# Antibody mutations against a DUF4440 domain-containing protein

The target, a DUF4440 domain-containing protein: MTTPQDAIAARRKLTNKLIAAKDAARLRPFFDPRITLIAGDGSLLLGAEDVLAAFAGQFADKGFVAYVRTTEDITLDAEGARAAERGRWVGTWKDAAEQSGTYLATWKKVTGQWVIENELFVTLA

The starting antibody Fv, numbered sequentially along each chain: VH: QVQLVQSGAEVKKPGSSVKVSCKASGGTSDDFIEHWVRQAPGQGLEWIGRIDTSDGKINYNQKFKGRATITADKSTSTAYMELSSLRSEDTAVYYCARFDRTGEEQEYYWGQGTLVTVSS VL: QIQLTQSPSSLSASVGDRVTITCSASSSNIWIYWYQQKPGKAPKAWIYYDAYLGSGVPSRFSGSGSGTDYTLTISSLQPEDFATYYCQQAFEFPLTFGGGTKVEIK

Predicted complex (target, then binder):
């Protein structure tokens, strides 16, 4: 039934739901413990703890509404163990202009579940 | 919501084999990871192996490699664990635990357990 | 393979006590699940990914940890918390469990 691409896209959609609900703790299962993330402003976050803390900090901003990441393409490696994701993101704020840009992500299968290993976000607007 | 129902208790003689089934209802997903875990009386939990139905990959605990065989039938959402060359120390409750890869809960669902008693 | 060493193996405590169970892993930068098992019942997912409480788990339970050391804490022990608690890693094969901690109410 579900292709690896469909499974990864579904997990991306779940992260959008959790971000909108401002539930930083529930994001943990989506990140490799050693995730590397470059935020849209160029900041480097190393490890799941730092990434979760950054989300929690963003959620404490009462003007913040959500980030929505939309998958455009997913390519698997030959063994189906790793995947590359491309997409676009939009950040929304109460009473402020939206921010948007692109992202790249790598996923890997850890004991059967897809988790985010690396992400790079670029703010373009 | 996934509900796992295992086959009933079995009494076996040393040297024989047992095959335990684990059937899911609800959810009806055929994209699952299913683990087999056993617990001898008064003892801790011991992982036997698992199957990933998305690619058919099976991983076994080395302790059971050669004796354990895990299979799944995706059309019936049923998985099986067969243990051969049974010994008295194989007496245990055998559990299946299933992880729905796409579910929001991100947690394992456990079957009720199947007691396998190996005695002469 | 990742070995999990759980301590203590058993403990007795009074209702209202703070209880801490530890799980030490042979590798760092992993994640730990915790299971609660009552006599005659299947294990039940209690805490997963170090600290996230399972469905219906009371807020008196918490999990924490970093590096190789992980804990499950019960802030105010209740009679229904009598059980054996197991830590588990599902980060790499073979999957492994700690030896369990039996919690008894005085």
């Amino acid at each position: 039934m579900t292709t690896p691409q469909d499974a990864i896209a579904a997990r991306r959609k779940l992260t959008n739901k959790l971000i909108a609900a401002k539930d930083a703790a529930r994001l943990r299962p989506f990140f490799d413990p050693r995730i590397t993330l470059i935020a849209g402003d160029g900041s480097l976050l190393l490890g799941a703890e730092d990434v979760l803390a950054a989300f929690a900090g963003q959620f404490a901003d009462k003007g913040f509404v959500a980030y929505v990441r939309t998958t455009e393409d997913i390519t698997l490696d030959a063994e189906g163990a790793r995947a590359a994701e491309r997409g676009r993101w939009v950040g929304t704020w109460k009473d402020a202009a939206e921010q948007s840009g692109t992202y790249l992500a790598t996923w890997k299968k850890v004991t059967g579940q897809w988790v985010i290993e690396n992400e790079l976000f670029v703010t373009l607007a | 919501q996934v509900q796992l129902v295992q086959s009933g208790a079995e009494v076996k003689k040393p040297g024989s084999s047992v095959k335990v089934s684990c059937k899911a209802s609800g959810g009806t997903s055929d994209d699952f990871i299913e683990h087999w875990v056993r617990q001898a009386p008064g003892q801790g939990l011991e992982w036997i192996g698992r199957i990933d139905t998305s690619d058919g990959k099976i991983n076994y605990n080395q302790k059971f490699k050669g004796r354990a065989t895990i299979t799944a039938d995706k059309s019936t959402s049923t998985a099986y664990m067969e243990l051969s060359s049974l010994r008295s120390e194989d007496t245990a409750v055998y559990y299946c635990a299933r992880f729905d890869r796409t579910g929001e809960e991100q947690e394992y669902y456990w079957g009720q357990g199947t007691l396998v008693t190996v005695s002469s | 393979q990742i070995q999990l060493t759980q301590s203590p193996s058993s403990l007795s405590a009074s209702v209202g006590d703070r209880v801490t169970i530890t799980c030490s892993a042979s590798s760092s930068n992993i994640w730990i699940y915790w299971y609660q098992q009552k006599p005659g019942k299947a294990p039940k997912a209690w805490i997963y990914y170090d600290a996230y409480l399972g469905s219906g788990v009371p807020s008196r339970f918490s999990g924490s940890g970093s590096g190789t050391d992980y804990t499950l804490t019960i802030s105010s022990l209740q009679p229904e918390d009598f059980a054996t608690y197991y830590c588990q890693q599902a980060f790499e094969f073979p999957l492994t469990f700690g030896g369990g901690t039996k919690v008894e109410i005085k």

All structures and effects on binding described here come from computational prediction, not from measurement.

## 1. Light Tyr52 and Phe91

What happens with tryptophan in place of light Tyr52, in CDR-L2, and tyrosine in place of light Phe91, in CDR-L3?

The pair is predicted to strengthen binding, and this design becomes the parent for further mutations. Light Trp52 gives up a hydrogen bond to target Arg26 but still lies against it and also reaches Pro29. Light Tyr91 keeps the ring's contacts with target Pro33 and Val110 and adds packing and a hydrogen bond to Asp32, as its hydroxyl allows. Either mutation could account for the gain.

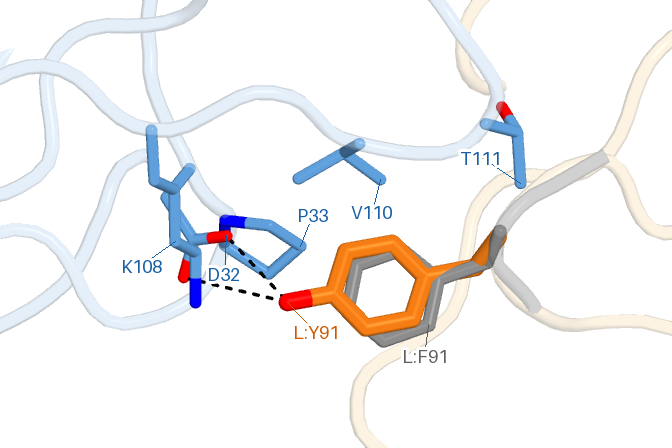
Tyrosine (orange) in place of light Phe91 (gray), with target Asp32, Pro33, Lys108, Val110 and Thr111 in blue. Only one of the repeated predictions is pictured each time, with dashes for its possible hydrogen bonds; the text follows the consensus of the predictions, so the two can differ.

## 2. Heavy Arg101

How does proline in place of heavy Arg101, in CDR-H3, fare?

Predicted binding is about the same, so the parent stays. The arginine donates a hydrogen bond to the backbone of target Gly112 but sits near the like-charged Lys109. Proline only grazes target Gly112 and Gln113, and light Asn29 loses contact with target Arg34. Relief from repulsion may offset these losses.

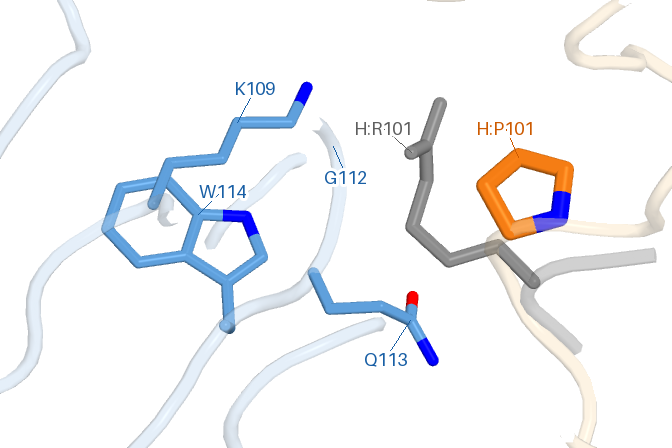
Proline in place of heavy Arg101, with target Lys109, Gly112 and Gln113.

## 3. Light Tyr91

What does tryptophan in place of light Tyr91 do?

It is predicted to weaken binding greatly and is dropped. The model cannot place this antibody reliably, so its contacts are unknown. The larger ring may not fit where tyrosine meets target Asp32, Pro33 and Val110, and it has no hydroxyl to offer Asp32.

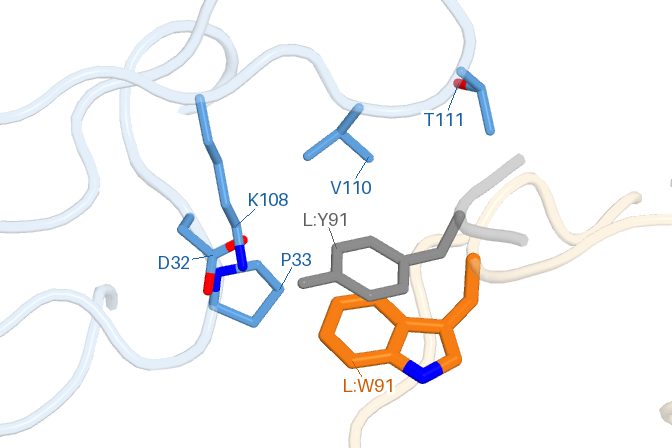
Tryptophan in place of light Tyr91, overlaid on the parent's pose, with target Asp32, Pro33 and Val110.

## 4. Heavy Asp31 and Asp52

What follows from glutamine in place of heavy Asp31, in CDR-H1, and tyrosine in place of heavy Asp52, in CDR-H2?

Binding is predicted to weaken sharply, and both aspartates stay. In the parent, heavy Asp31 only brushes target Thr2, whereas heavy Asp52 forms a salt bridge with target Lys109. Neutral tyrosine cannot supply that charge pairing, a plausible cause, but the mutations come together and yield no trustworthy complex.

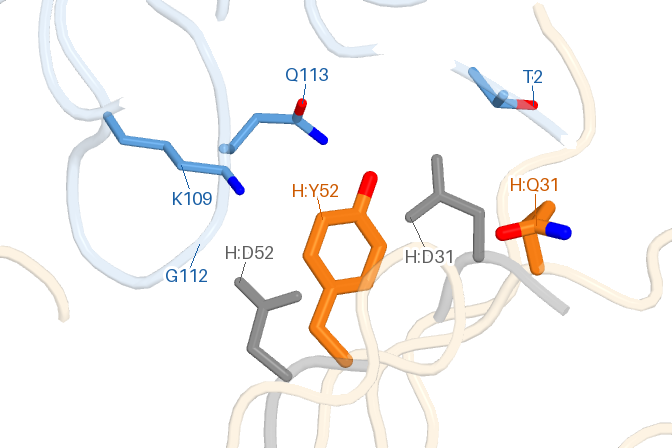
Glutamine in place of heavy Asp31 and tyrosine in place of heavy Asp52, with target Thr2 and Lys109.

## 5. Heavy Gln106

What is the effect of aspartate in place of heavy Gln106, in CDR-H3?

This mutation is predicted to strengthen binding and is carried forward. A hydrogen bond to Arg11, on a target helix, becomes a salt bridge, and the aspartate also hydrogen-bonds to target Gln113. These gains seem to outweigh the loss of packing between light Asn29 and target Arg34.

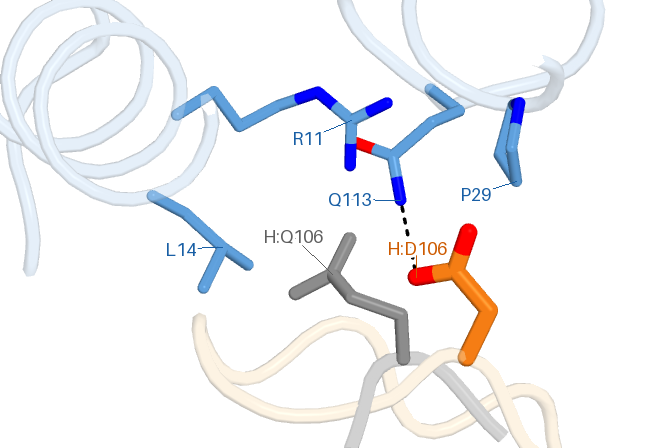
Aspartate in place of heavy Gln106, with target Arg11 and Gln113.

## 6. Light Phe93

How does binding respond to leucine in place of light Phe93, in CDR-L3?

It is predicted to strengthen, making this the new parent. Phenylalanine rests against target Thr111, which leucine hardly reaches. However, hydrogen bonds appear elsewhere: heavy Arg50 with the backbone of target Thr111, the heavy Arg101 backbone with target Gln113, and light Ser27 with target Arg34. The smaller side chain may let neighboring loops settle closer.

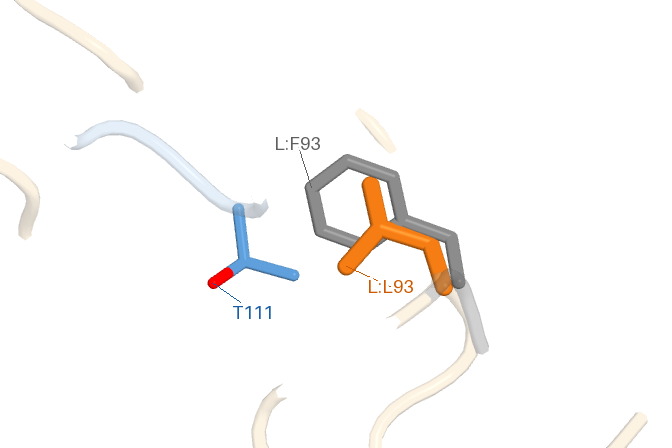
Leucine in place of light Phe93, with target Thr111.

## 7. Light Ser28 and Tyr49

What comes of glutamate in place of light Ser28, in CDR-L1, with valine in place of light Tyr49, in CDR-L2?

Together they are predicted to weaken binding severely, and neither is kept. The serine's backbone hydrogen-bonds to target Arg34, while glutamate finds no lasting partner. Valine still meets target Arg28 and Pro29, though it offers less surface than a ring. Heavy Phe99 gains contact with target Gln113, but the hydrogen bonds acquired in design 6 vanish. The harm cannot be assigned to one mutation.

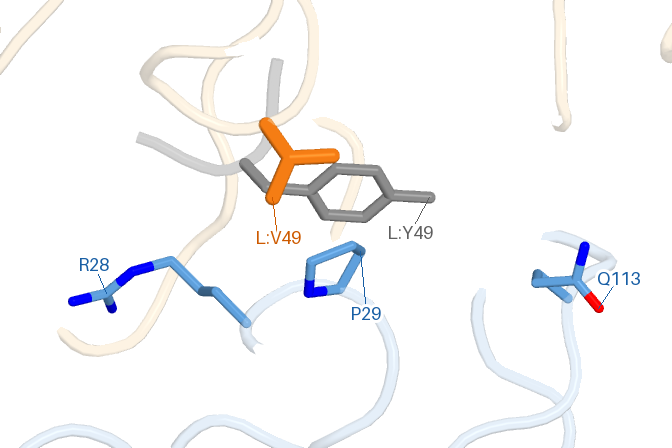
Valine in place of light Tyr49, with target Arg28, Pro29 and Gln113.

## 8. Light Ile30 and Trp52

What about tryptophan in place of light Ile30, in CDR-L1, and aspartate in place of light Trp52?

The combination is predicted to weaken binding greatly, so the parent stands. No dependable binding arrangement emerges. Tryptophan adds bulk where isoleucine skims target Pro33 and Arg34, and aspartate removes a ring lying against target Arg26 and Pro29. Crowding or lost nonpolar contact could be responsible.

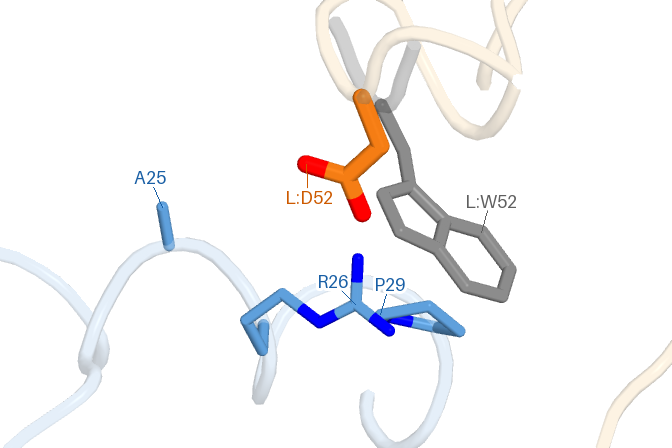
Aspartate in place of light Trp52, overlaid on the parent's pose, with target Ala25, Arg26 and Pro29.

## 9. Heavy Arg50

How does lysine in place of heavy Arg50, in CDR-H2, compare with the parent?

It is predicted to leave binding essentially unchanged, and arginine is retained. The shorter lysine loses the hydrogen bond to the backbone of target Thr111. New hydrogen bonds may compensate, from heavy Lys57 to the backbone of target Glu79 and between light Tyr91 and target Lys108.

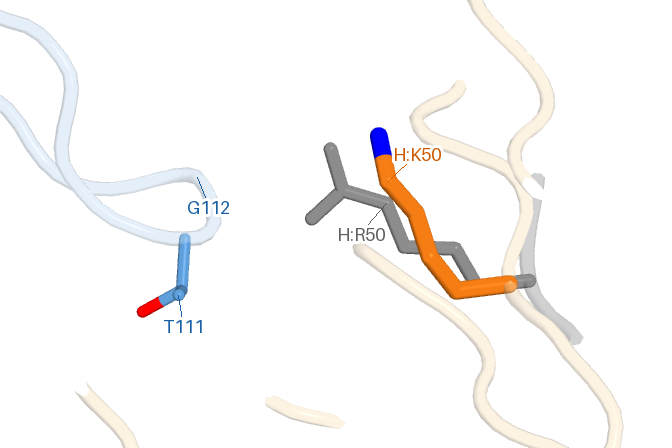
Lysine in place of heavy Arg50, with target Thr111 and Gly112.

## 10. Light Trp52

What does leucine in place of light Trp52 change?

Leucine is predicted to strengthen binding and joins the parent. It keeps the contact with target Pro29 and trades Arg26 for Ala25, a small nonpolar helical patch that may suit a compact aliphatic group. Light Tyr91 also gains a hydrogen bond to target Lys108, although that bond appears in design 9 without net benefit.

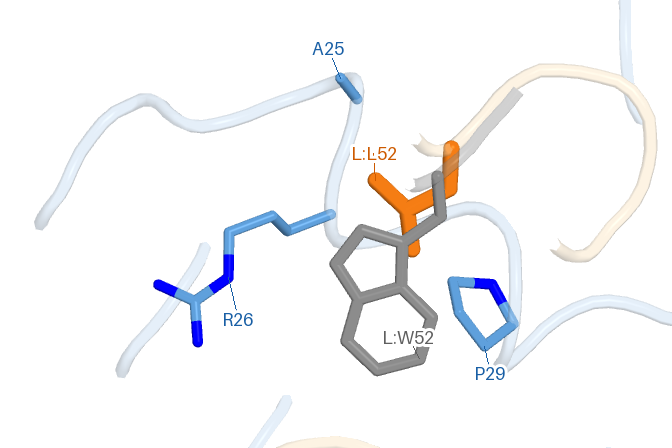
Leucine in place of light Trp52, with target Ala25, Arg26 and Pro29.

## 11. Heavy Asp106 and light Glu92

What results from serine in place of heavy Asp106 and asparagine in place of light Glu92, in CDR-L3?

Binding is predicted to weaken, and both mutations are set aside. In this parent heavy Asp106 hydrogen-bonds to target Gln113, whereas serine merely grazes Pro29. Light position 92 brushes target Thr111 either way. Hydrogen bonds from heavy Arg50 to target Thr111 and from light Ser27 and Ser28 to target Arg34 also disappear, though light Asn29 regains packing there. The contacts point toward the serine without isolating it.

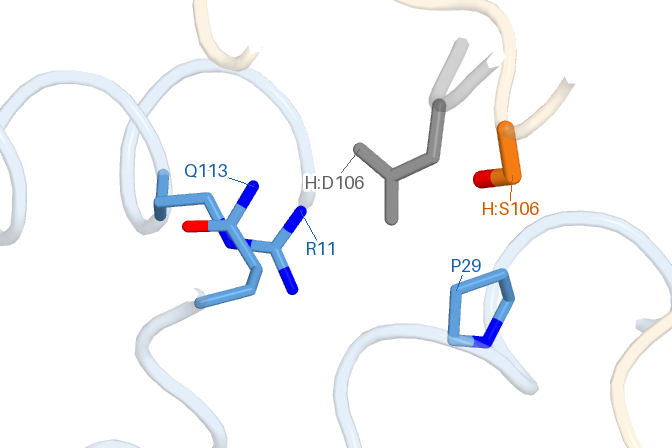
Serine in place of heavy Asp106, with target Arg11, Pro29 and Gln113.

## 12. Light Ile30 and Ala90

How does tryptophan in place of light Ile30 fare alongside threonine in place of light Ala90, in CDR-L3?

This pair is predicted to weaken binding and is not adopted. Threonine preserves alanine's backbone hydrogen bond to target Thr111. Tryptophan presses against target Asp32, Pro33 and Arg34, and heavy Phe99 meets target Gln113. Yet light Ser27 and Ser28 lose their bonds to target Arg34, and light Asp50 loses its salt bridge to target Arg28. Added bulk may displace these polar contacts.

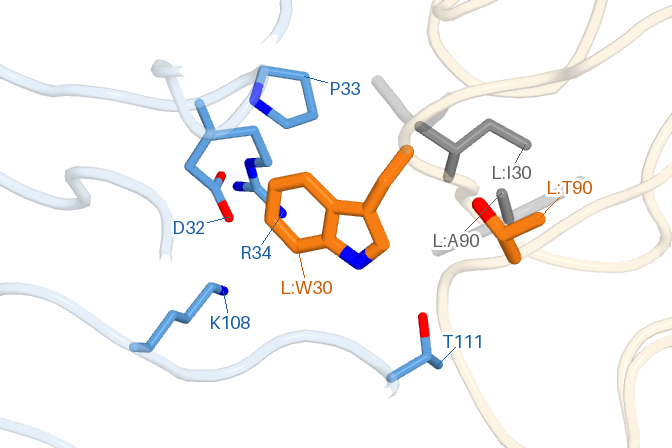
Tryptophan in place of light Ile30 and threonine in place of light Ala90, with target Asp32, Pro33, Arg34 and Thr111.

## 13. Light Tyr91

What happens with serine in place of light Tyr91?

Serine is predicted to weaken binding drastically, so tyrosine remains. Tyrosine hydrogen-bonds to target Asp32 and Lys108 while lying against Asp32, Pro33, Arg34 and Val110. Serine makes only faint contact with target Pro33 and Val110. A hydroxyl apparently needs the ring to carry it within reach and fill the space.

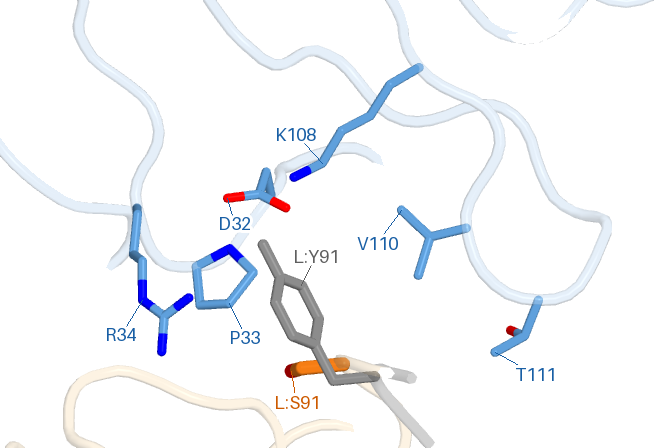
Serine in place of light Tyr91, with target Asp32, Pro33, Arg34, Lys108 and Val110.

## 14. Heavy Asp52

What is the effect of leucine in place of heavy Asp52?

The mutation is predicted to weaken binding, and the parent is kept. The salt bridge to target Lys109 gives way to glancing contact with Lys109 and Gly112. Since leucine is roughly similar in shape, the missing charge probably matters, consistent with design 4.

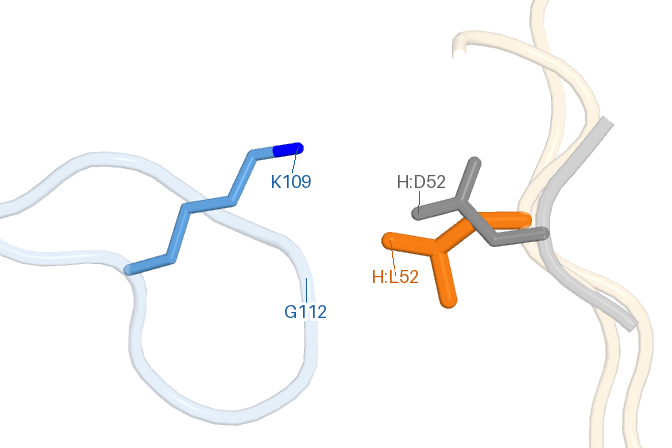
Leucine in place of heavy Asp52, with target Lys109 and Gly112.

## What the target wants from a binder

Design 10 is the best overall and is predicted to bind far more strongly than the start. It carries heavy Asp106 and light Leu52, Tyr91 and Leu93: VH: QVQLVQSGAEVKKPGSSVKVSCKASGGTSDDFIEHWVRQAPGQGLEWIGRIDTSDGKINYNQKFKGRATITADKSTSTAYMELSSLRSEDTAVYYCARFDRTGEEDEYYWGQGTLVTVSS VL: QIQLTQSPSSLSASVGDRVTITCSASSSNIWIYWYQQKPGKAPKAWIYYDALLGSGVPSRFSGSGSGTDYTLTISSLQPEDFATYYCQQAYELPLTFGGGTKVEIK

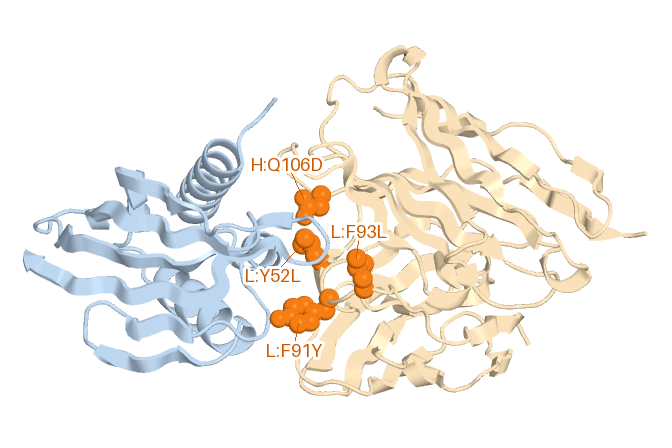
The final complex, with the target pale blue, the antibody pale orange and side chains that differ from the start as orange spheres.

On the light chain, the predictions favor aromatic rings against the target's loops at Pro33 and Val110, supplied by light Trp31 and Tyr91, the latter also bonding to target Asp32 and Lys108. Light Tyr49 and a compact, nonpolar Leu52 cover the target helix around Pro29, while light Asp50 pairs with target Arg28. Light residues 27 to 29 hydrogen-bond to target Arg34, and leucine is preferred to phenylalanine at light position 93.

On the heavy chain, they favor acidic side chains facing a basic surface. Heavy Asp52, Glu104 and Glu105 pair with target Lys109, Lys17 and Arg26, respectively, and heavy Asp106 hydrogen-bonds to target Gln113. Heavy positions 50 and 101 tolerate the replacements tried.

The predictions argue against tryptophan or serine at light position 91 and against removing the charge at heavy position 52. Less certainly, because the evidence comes from paired mutations, they disfavor bulk at light position 30, aspartate at light position 52, serine at heavy position 106, and light Glu28 combined with Val49.